# An antibody Fv against an archaeal DUF86 domain-containing protein

How can an antibody grip a helical surface that mixes acidic side chains, basic side chains and exposed prolines? Charged groups give up water on binding and need polar partners in return, while proline rings offer only small nonpolar patches. This site on an archaeal DUF86 domain-containing protein poses both problems. All structures and outcomes here are computed, and none has been checked by experiment.

Target sequence: MQKSYEVLDKIKELRNLSNEIEKRLEKDGLSITNIPKEQLFNHNIKNIIGAMEGLLRNEPQERHVIRLEKEIPDAYNNINKIKESAPGRLNSVHLDNIKDLVTFLEKAYPRL

Starting Fv: VH: EVKLVESGGGLVQPGGSLRLSCATSGFTISNYLMAWVRQPPGKALEWLAFISSIFYGSTTDYSASVKGRFTISRDNSQSILYLQMNTLRAEDSATYYCARSLGKPGYLLYWGQGTLVTVSA VL: QVLMTQTPLSLPVSLGDQASISCRSSQSLLNEFGKNLLEWYLQKPGQSPKLLIYKASNRASGVPDRFSGSGSGTDFTLKISRVEAEDLGVYYCFQTLTTPYTFGGGTKLEIK

Backbone model:
């Protein structure tokens, strides 16, 4: 379906941003206070991606929907926590882009 | 453990009002779409209303049979879903169920035991 | 409003028989992702309804494989390959394509 390709494209964009976070964290062996939030957030994003891919593959939906019901609110919360941090590892534009992608996926998954 | 318990049913006169409560536990009520479904004695199930999760803006929608007379709402701090029923009619006599979806408007995986409302002169 | 018509209204069976229940909708239940937004519920005597099937053909968790759903668009069928005593009750189809969401009138599965 053409609509399914739109969801796939959004997942690819989100994965690219998640990979950029991972690379930045690997290069920036900076303060210990910085790593737990961003690592948790990046794991949170990868879990959203995995659950969305499971739904798109038409896997049994209960575990993926349960995962999304937890991980999506956690992602919004993590974005807010990271925006409050100083110094931030992720700029505001990246966080806004991730939020927009997660919001798109949140509206899409109940219809898959 | 997810649990839903309805209360507040009873006998009421036509034109009267009644507020049903659905006490919830085992989940954060604002994160889920919640619904009310009723069943007149010996008759089919009828979907009445939903309230969407906070992430979808807590929007509401209603069946035509109750629109304008019934209001779905929730108290997130007390974990209670409500159905305010005004201008009750004899045809509103039914067992009323609350239900929680699993991420979708349907997919009503968790249901309460129901509370009986009887509208009789 | 989408009208949901179930047949038969009553279905007498012997234990071990195959049972087949029909549901028709007044309009197609396919959404933009090609998914049929049709569910089947069982209400056993004195109990709340229980979800059996979602998206026309997917069994909910814990539902025995003797239950199968089929159909697309406007015509849907629930089959029970070998009826057991615990399967007795009233079966409802339910559409969630558009509000107001609507149940069928029910089919009572009962012993001959």
């Amino acid at each position: 379906m053409q609509k399914s390709y739109e969801v796939l494209d959004k997942i690819k964009e989100l994965r690219n941003l998640s990979n950029e976070i991972e690379k930045r964290l690997e290069k920036d062996g900076l303060s210990i206070t910085n790593i737990p939030k961003e690592q948790l957030f990046n794991h949170n994003i990868k879990n959203i991606i995995g659950a969305m891919e499971g739904l798109l593959r038409n896997e049994p939906q209960e575990r993926h929907v349960i995962r999304l019901e937890k991980e999506i609110p956690d992602a919004y919360n993590n974005i807010n926590k990271i925006k409050e941090s100083a110094p931030g590892r992720l700029n505001s534009v990246h966080l806004d882009n991730i939020k927009d992608l997660v919001t798109f996926l949140e509206k899409a998954y109940p219809r898959l | 453990e997810v649990k839903l318990v309805e209360s507040g049913g009873g006998l009421v006169q036509p034109g009267g009002s009644l507020r049903l409560s659905c006490a919830t536990s085992g989940f954060t009520i604002s994160n889920y779409l919640m619904a009310w479904v009723r069943q007149p004695p010996g008759k089919a199930l009828e979907w009445l209303a939903f309230i969407s999760s906070i992430f979808y803006g807590s929007t509401t929608d209603y069946s035509a049979s109750v629109k304008g007379r019934f209001t779905i709402s929730r108290d997130n701090s007390q974990s209670i879903l409500y159905l305010q029923m005004n201008t009750l009619r004899a045809e509103d006599s039914a067992t009323y169920y609350c239900a929680r979806s699993l991420g979708k408007p349907g997919y009503l995986l968790y249901w309460g035991q129901g509370t009986l409302v009887t509208v009789s002169a | 409003q989408v009208l949901m018509t179930q047949t038969p209204l009553s279905l007498p069976v012997s234990l071990g028989d195959q049972a087949s229940i029909s549901c028709r909708s007044s309009q197609s239940l396919l959404n933009e992702f090609g998914k049929n937004l049709l569910e089947w519920y069982l209400q056993k005597p004195g109990q709340s309804p229980k979800l059996l099937i979602y998206k026309a053909s997917n069994r909910a968790s814990g539902v025995p494989d003797r239950f199968s759903g089929s159909g697309s668009g406007t015509d849907f069928t629930l089959k029970i390959s070998r009826v057991e005593a615990e399967d007795l009750g009233v079966y409802y189809c339910f559409q969630t394509l558009t509000t107001p969401y609507t149940f069928g009138g029910g089919t009572k599965l009962e012993i001959k």

Residues are numbered sequentially along each chain. Antibody residues are marked heavy or light, and all others belong to the target.

Initially, the heavy loops reach Gln61, Glu62, Glu69, Pro73, Glu106 and Pro110. Light CDR-L1 spans both ends of the target chain, from Lys3, Ser4 and Val7 to Arg111 and Leu112. Each mutant is compared with the baseline, the best design so far.

## Light Asn31 to Gln

Lengthening this CDR-L1 side chain makes predicted binding much weaker. Asparagine hydrogen-bonds to the backbone of Arg111, whereas the mutant has no reliable pose. Glutamine keeps the amide, so its extra methylene may put that group out of register.

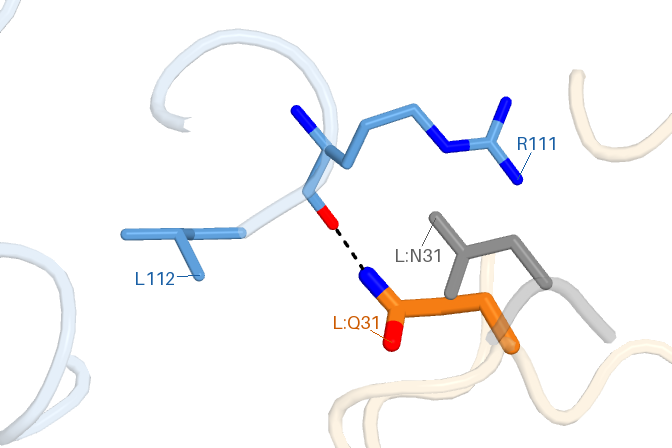
Light Asn31 to Gln near Arg111 and Leu112, with the old side chain gray, the new one orange and target residues blue. These views use one predicted model apiece and draw its polar contacts as dashes; the text follows the consensus of the predictions, so the two can differ.

## Heavy Leu102 to Tyr and light Asn31 to Asp

With this pair, the modelled interface deteriorates sharply. In the baseline, heavy Leu102 of CDR-H3 lies against Glu62, but the mutant cannot be placed with confidence. Tyrosine adds bulk, and aspartate lacks asparagine's hydrogen-bond donor. Either could be responsible.

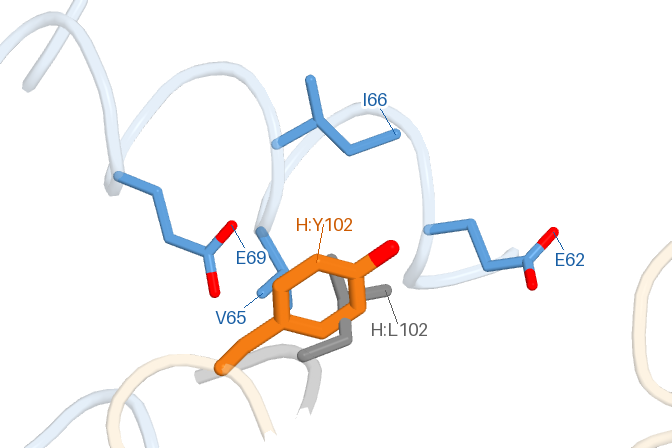
Heavy Leu102 to Tyr near Glu62, Val65, Ile66 and Glu69, with the mutant laid onto the earlier pose.

## Heavy Tyr32 to Glu and light Lys55 to Gly

This mutant is far inferior by the score. Heavy Tyr32 in CDR-H1 rests on Glu69, and light Lys55 in CDR-L2 hydrogen-bonds to the Leu112 backbone. No dependable pose remains. Placing one carboxylate beside another and removing a donor are both plausible costs.

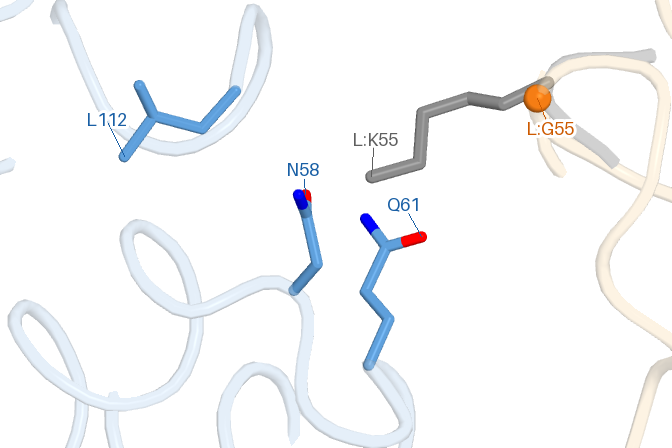
Light Lys55 to Gly, shown with Asn58, Gln61 and Leu112.

## Heavy Leu109 to Lys and light Asn31 to Gly

Predicted binding is weaker after these mutations. Heavy Leu109 in CDR-H3 only grazes Glu62, while light Asn31 bonds to Arg111. Lysine might complement the glutamate, but glycine removes the bonding amide, and the mutant's pose is too uncertain to show either effect.

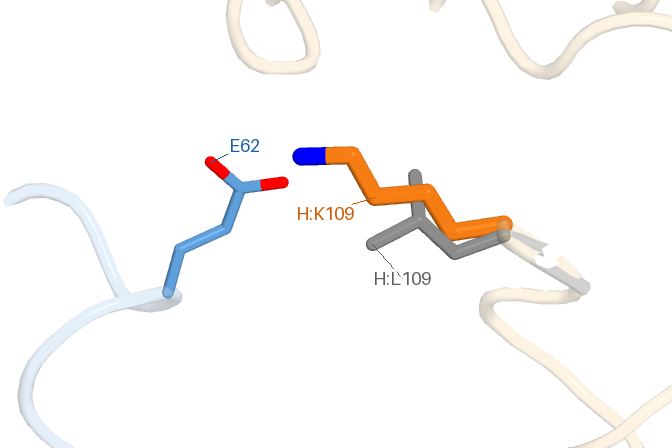
Heavy Leu109 to Lys near Glu62, with the mutant superimposed on the earlier pose.

## Heavy Lys104 to Ser and light Phe33 to Tyr

The modelled interface improves, and both mutations enter the baseline. In CDR-H3, serine keeps lysine's contact with Pro110 but gives up its hydrogen bonds to Gln61 and the Pro110 backbone. In CDR-L1, tyrosine covers the same patch as phenylalanine: Lys3, Ser4, Val7, Arg111 and Leu112. These contacts do not explain the gain, and neither mutation can be credited alone.

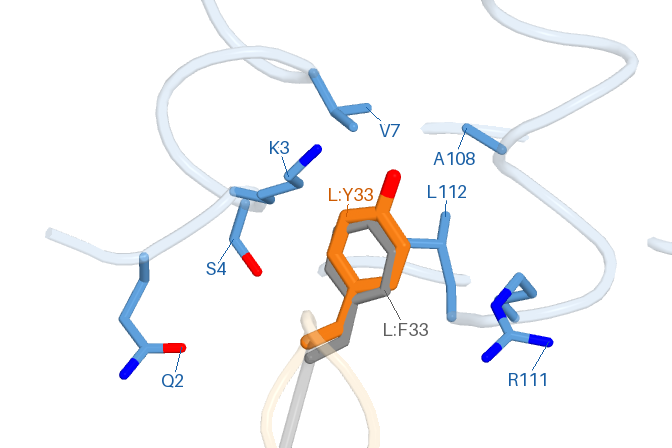
Light Phe33 to Tyr among Gln2, Lys3, Ser4, Val7, Ala108, Arg111 and Leu112.

## Heavy Ser104 to Ala and light Tyr33 to Leu

Changing the same positions again leaves predicted binding much weaker. The baseline's contacts with Pro110 and the target's chain ends give way to an uncertain pose. Leucine may be a poor substitute for a broad, flat ring, although the loss of serine's hydroxyl could also matter.

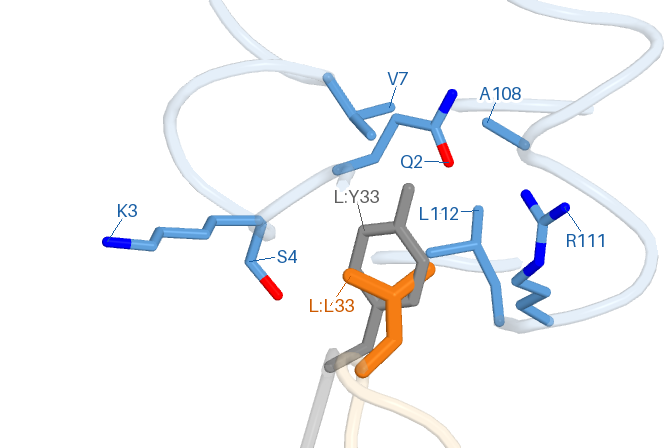
Light Tyr33 to Leu, with Gln2, Lys3, Ser4, Val7, Ala108, Arg111 and Leu112.

## Heavy Tyr32 to His and light Leu37 to Met

This pair is superior by the score and is carried forward. Where tyrosine simply leans on Glu69, histidine forms a hydrogen bond, a natural role for an imidazole NH beside a carboxylate. In CDR-L1, leucine brushes Arg111 and methionine brushes Pro110, while light Tyr33 loses touch with Ser4. The new bond is a plausible source of the gain, but methionine may contribute.

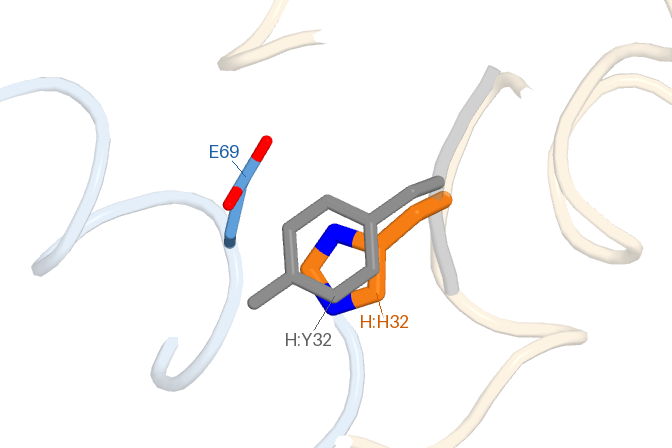
Heavy Tyr32 to His beside Glu69.

## Heavy Tyr56 to His and light Tyr33 to Arg

Here the modelled interface deteriorates greatly. In CDR-H2, contact shifts from Lys107 with tyrosine to Glu106 with histidine. Light Arg33 retains Arg111 and Leu112 but lets go of Lys3 and Val7. A positive charge probably suits this basic neighborhood poorly, though the histidine may share the blame.

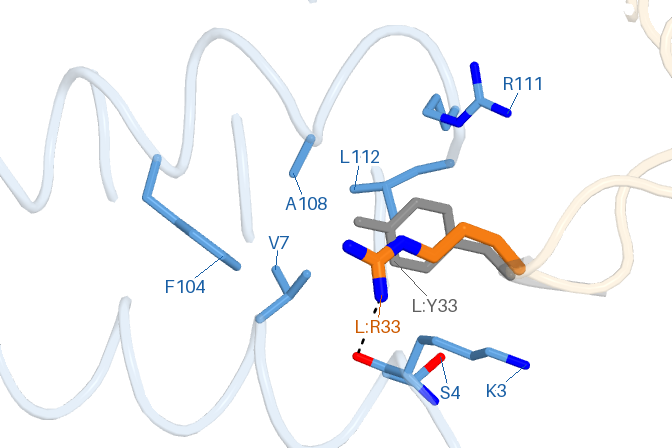
Light Tyr33 to Arg amid Lys3, Ser4, Val7, Phe104, Ala108, Arg111 and Leu112.

## Heavy His32 to Phe and light Glu32 to Ser

The result is far inferior by the score. Phenylalanine still touches Glu69 but cannot hydrogen-bond to it. In CDR-L1, serine keeps contact with Lys3 but loses glutamate's packing and salt bridge with Arg111. Each mutation deprives a target charge of a polar partner, so both may contribute.

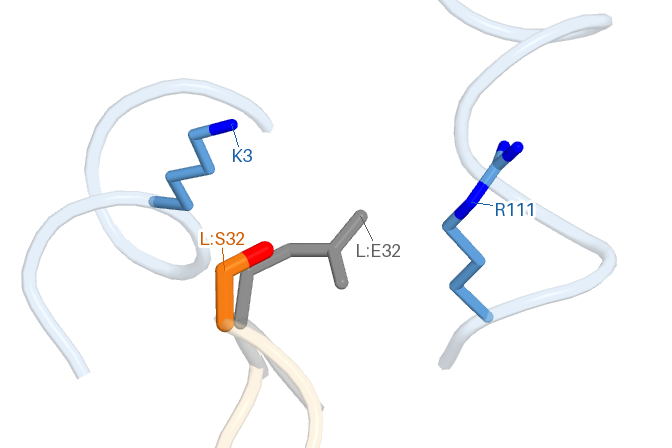
Light Glu32 to Ser, with Lys3 and Arg111.

## Heavy Tyr56 to Leu

Predicted binding is stronger, and leucine joins the baseline. Tyrosine here contacts Lys107, whereas leucine meets both Glu106 and Lys107, probably along their nonpolar stems.

The surroundings also shift. Heavy Ser53 gains a hydrogen bond to Glu106, heavy Asn31 reaches Pro73, and heavy Leu102 trades Glu62 for Glu69. At Gln61, packing by heavy Tyr107 and a backbone hydrogen bond from light Tyr54 disappear. The smaller side chain may let the heavy loops settle more favorably.

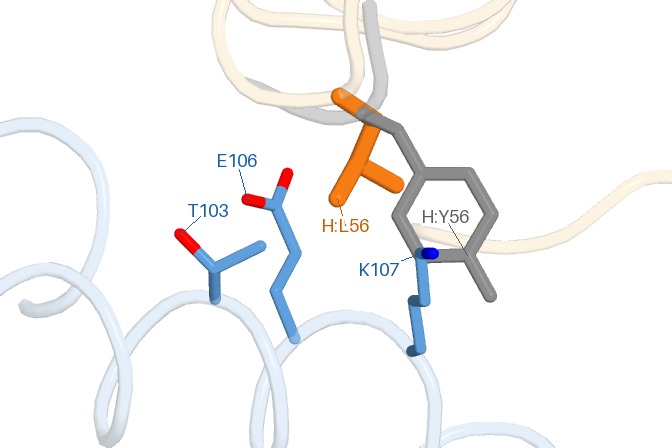
Heavy Tyr56 to Leu near Thr103, Glu106 and Lys107, with the old antibody laid onto the new pose.

## Heavy Leu56 to Tyr and heavy Tyr107 to His

The modelled interface deteriorates with this combination. Tyrosine keeps leucine's contacts and bonds to the Glu106 backbone, but heavy Ser53 loses its bond to Glu106, and light Met37 leaves Arg111. In CDR-H3, histidine preserves tyrosine's hydrogen bond to Glu62 and also packs there, as do heavy Leu102 and light Tyr54. The decline fits the preference for leucine just seen, although histidine's share is unknown.

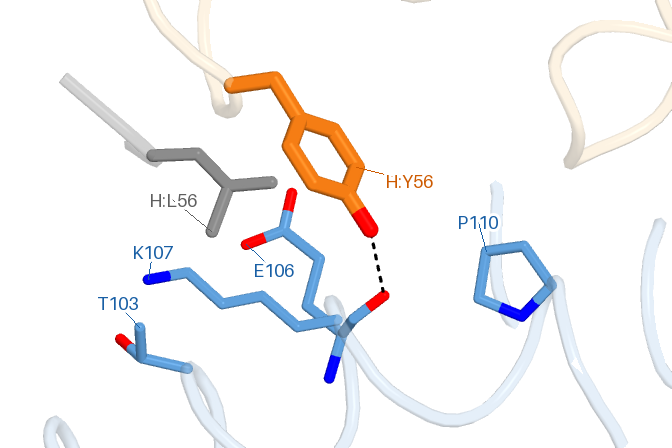
Heavy Leu56 to Tyr alongside Thr103, Glu106, Lys107 and Pro110.

## Light Asn31 to Tyr

This single mutation is inferior by the score. The ring lies against Arg111 in place of asparagine's backbone hydrogen bond, and light Glu32 loses its packing and salt bridge with that arginine. New contacts elsewhere, including light Thr96 with Arg111 and light Glu32 with Met1, apparently fail to compensate. As with glutamine, the result suggests that asparagine's precise geometry matters.

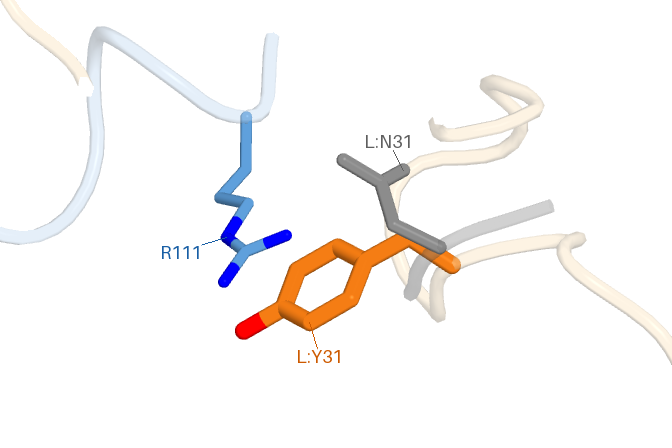
Light Asn31 to Tyr next to Arg111.

## Heavy Ser53 to Thr and heavy Gly106 to Asn

Together these make predicted binding stronger, and both are kept. In CDR-H2, threonine preserves serine's hydrogen bond to Glu106. In CDR-H3, glycine has no steady contact, but asparagine bonds to the Pro110 backbone, where a carbonyl offers an acceptor. The backbone of light Leu97 also gains a bond to Arg111. These additions may explain the gain, though neither mutation is tested alone.

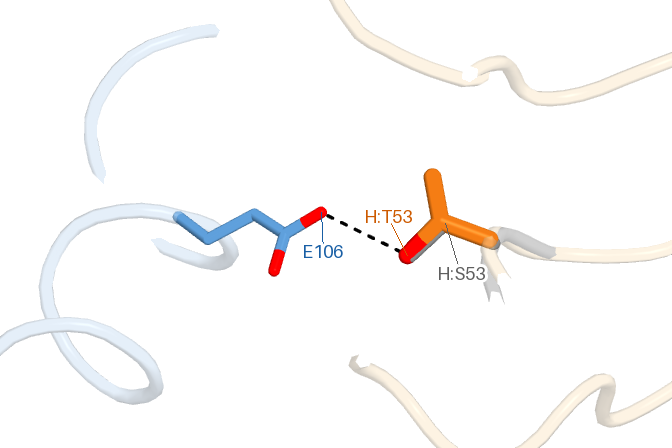
Heavy Ser53 to Thr beside Glu106.

## Heavy His32 to Tyr and heavy Leu56 to Tyr

Restoring both tyrosines makes the modelled interface deteriorate markedly. Heavy Tyr32 touches Glu69 without histidine's hydrogen bond, and heavy Tyr56 contacts Lys107 but no longer Glu106. Hydrogen bonds from light Lys55 to Gln61 and light Leu97 to Arg111 also vanish, suggesting that the disturbance spreads across the interface.

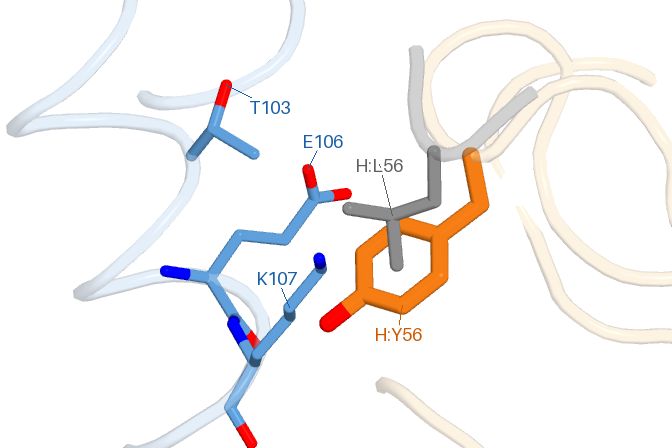
Heavy Leu56 to Tyr, shown with Thr103, Glu106 and Lys107.

## Heavy Leu56 to Gln

With glutamine, predicted binding is weaker. It keeps leucine's contact with Glu106 but loses Lys107, and forms no hydrogen bond in exchange. Since tyrosine is also inferior here, the position seems to favor a compact, nonpolar side chain despite its charged neighbors.

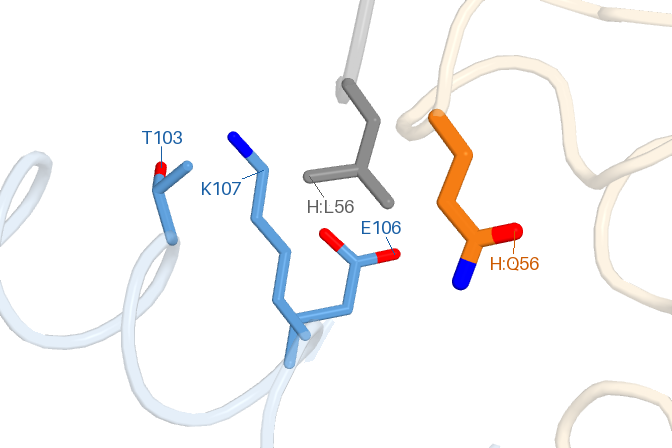
Heavy Leu56 to Gln near Thr103, Glu106 and Lys107.

## Heavy Gly103 to Leu and light Lys35 to Trp

This mutant proves far inferior by the score. In CDR-H3, leucine reaches Val65 and Tyr109, but glycine's backbone hydrogen bond to Glu69 is lost, as is the bond from heavy His32. In CDR-L1, tryptophan touches Leu112 without lysine's hydrogen bond to its backbone. The added nonpolar surface apparently cannot repay these polar losses.

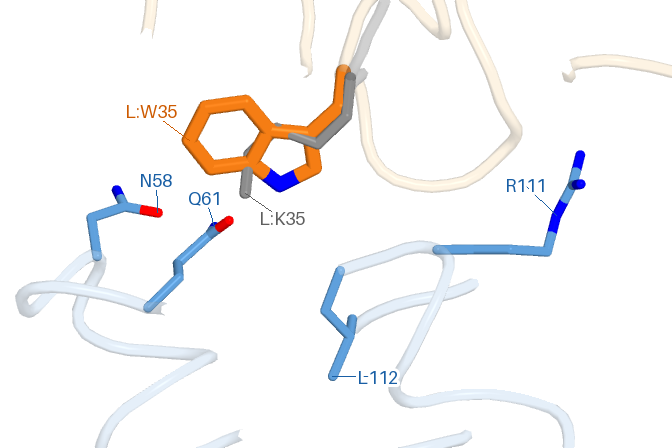
Light Lys35 to Trp, with Asn58, Gln61, Arg111 and Leu112.

## Heavy Leu33 to Thr and heavy Pro105 to Arg

Predicted binding is essentially unchanged, and the baseline stands. Heavy position 33 in CDR-H1 has no steady target contact before or after. In CDR-H3, arginine reaches Val65 and Pro110 where proline had no stable partner, and heavy Ser104 gains hydrogen bonds to Glu106 and Tyr109. The contacts do not explain why these additions bring no benefit.

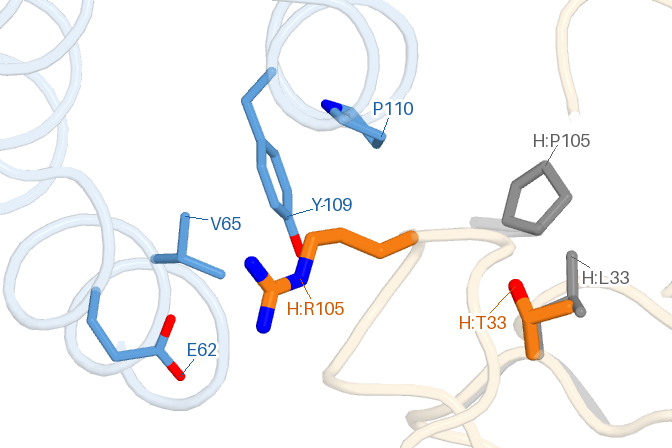
Heavy Pro105 to Arg and heavy Leu33 to Thr, with Glu62, Val65, Tyr109 and Pro110 drawn and the old antibody laid onto the new pose.

## What the target wants from a binder

The best design is the baseline established by heavy Ser53 to Thr and Gly106 to Asn. It also carries heavy Tyr32 to His, Tyr56 to Leu and Lys104 to Ser, plus light Phe33 to Tyr and Leu37 to Met. Its interface is modelled with confidence and is far superior to the start by the score.

Final Fv: VH: EVKLVESGGGLVQPGGSLRLSCATSGFTISNHLMAWVRQPPGKALEWLAFISTIFLGSTTDYSASVKGRFTISRDNSQSILYLQMNTLRAEDSATYYCARSLGSPNYLLYWGQGTLVTVSA VL: QVLMTQTPLSLPVSLGDQASISCRSSQSLLNEYGKNMLEWYLQKPGQSPKLLIYKASNRASGVPDRFSGSGSGTDFTLKISRVEAEDLGVYYCFQTLTTPYTFGGGTKLEIK

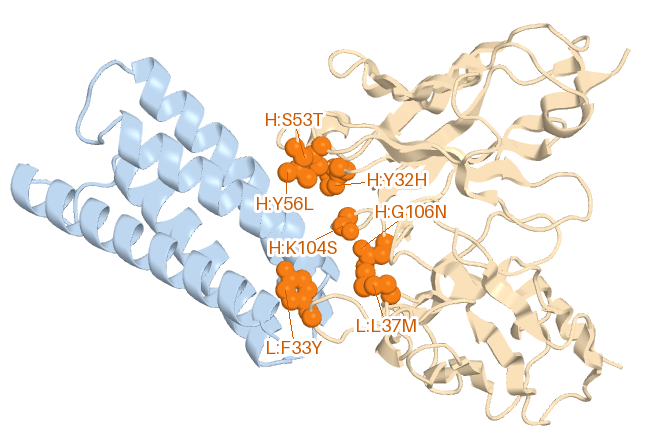
The final complex, with the target pale blue, the antibody pale orange and side chains that differ from the start as orange spheres.

Around Glu69, the predictions favor hydrogen-bond donors and positive charge: heavy His32, the backbone of heavy Gly103 and a salt bridge from heavy Arg100. At Glu106 and Lys107, they favor a small hydroxyl at heavy 53 beside a compact hydrophobe at heavy 56. Heavy Phe55 covers Pro73 and Tyr76.

At the target's C-terminus, they favor polar groups that meet the backbone, supplied by heavy Asn106 and light Asn31, Lys35 and Lys55. An acid at light 32 pairs with Arg111, and an aromatic ring at light 33 bridges the chain ends.

The clearest mutations to avoid, each tested alone, are glutamine or tyrosine at light 31 and glutamine or a return to tyrosine at heavy 56. Paired mutations also caution against an acid facing Glu69, arginine or leucine at light 33, and trading hydrogen bonds for bulk.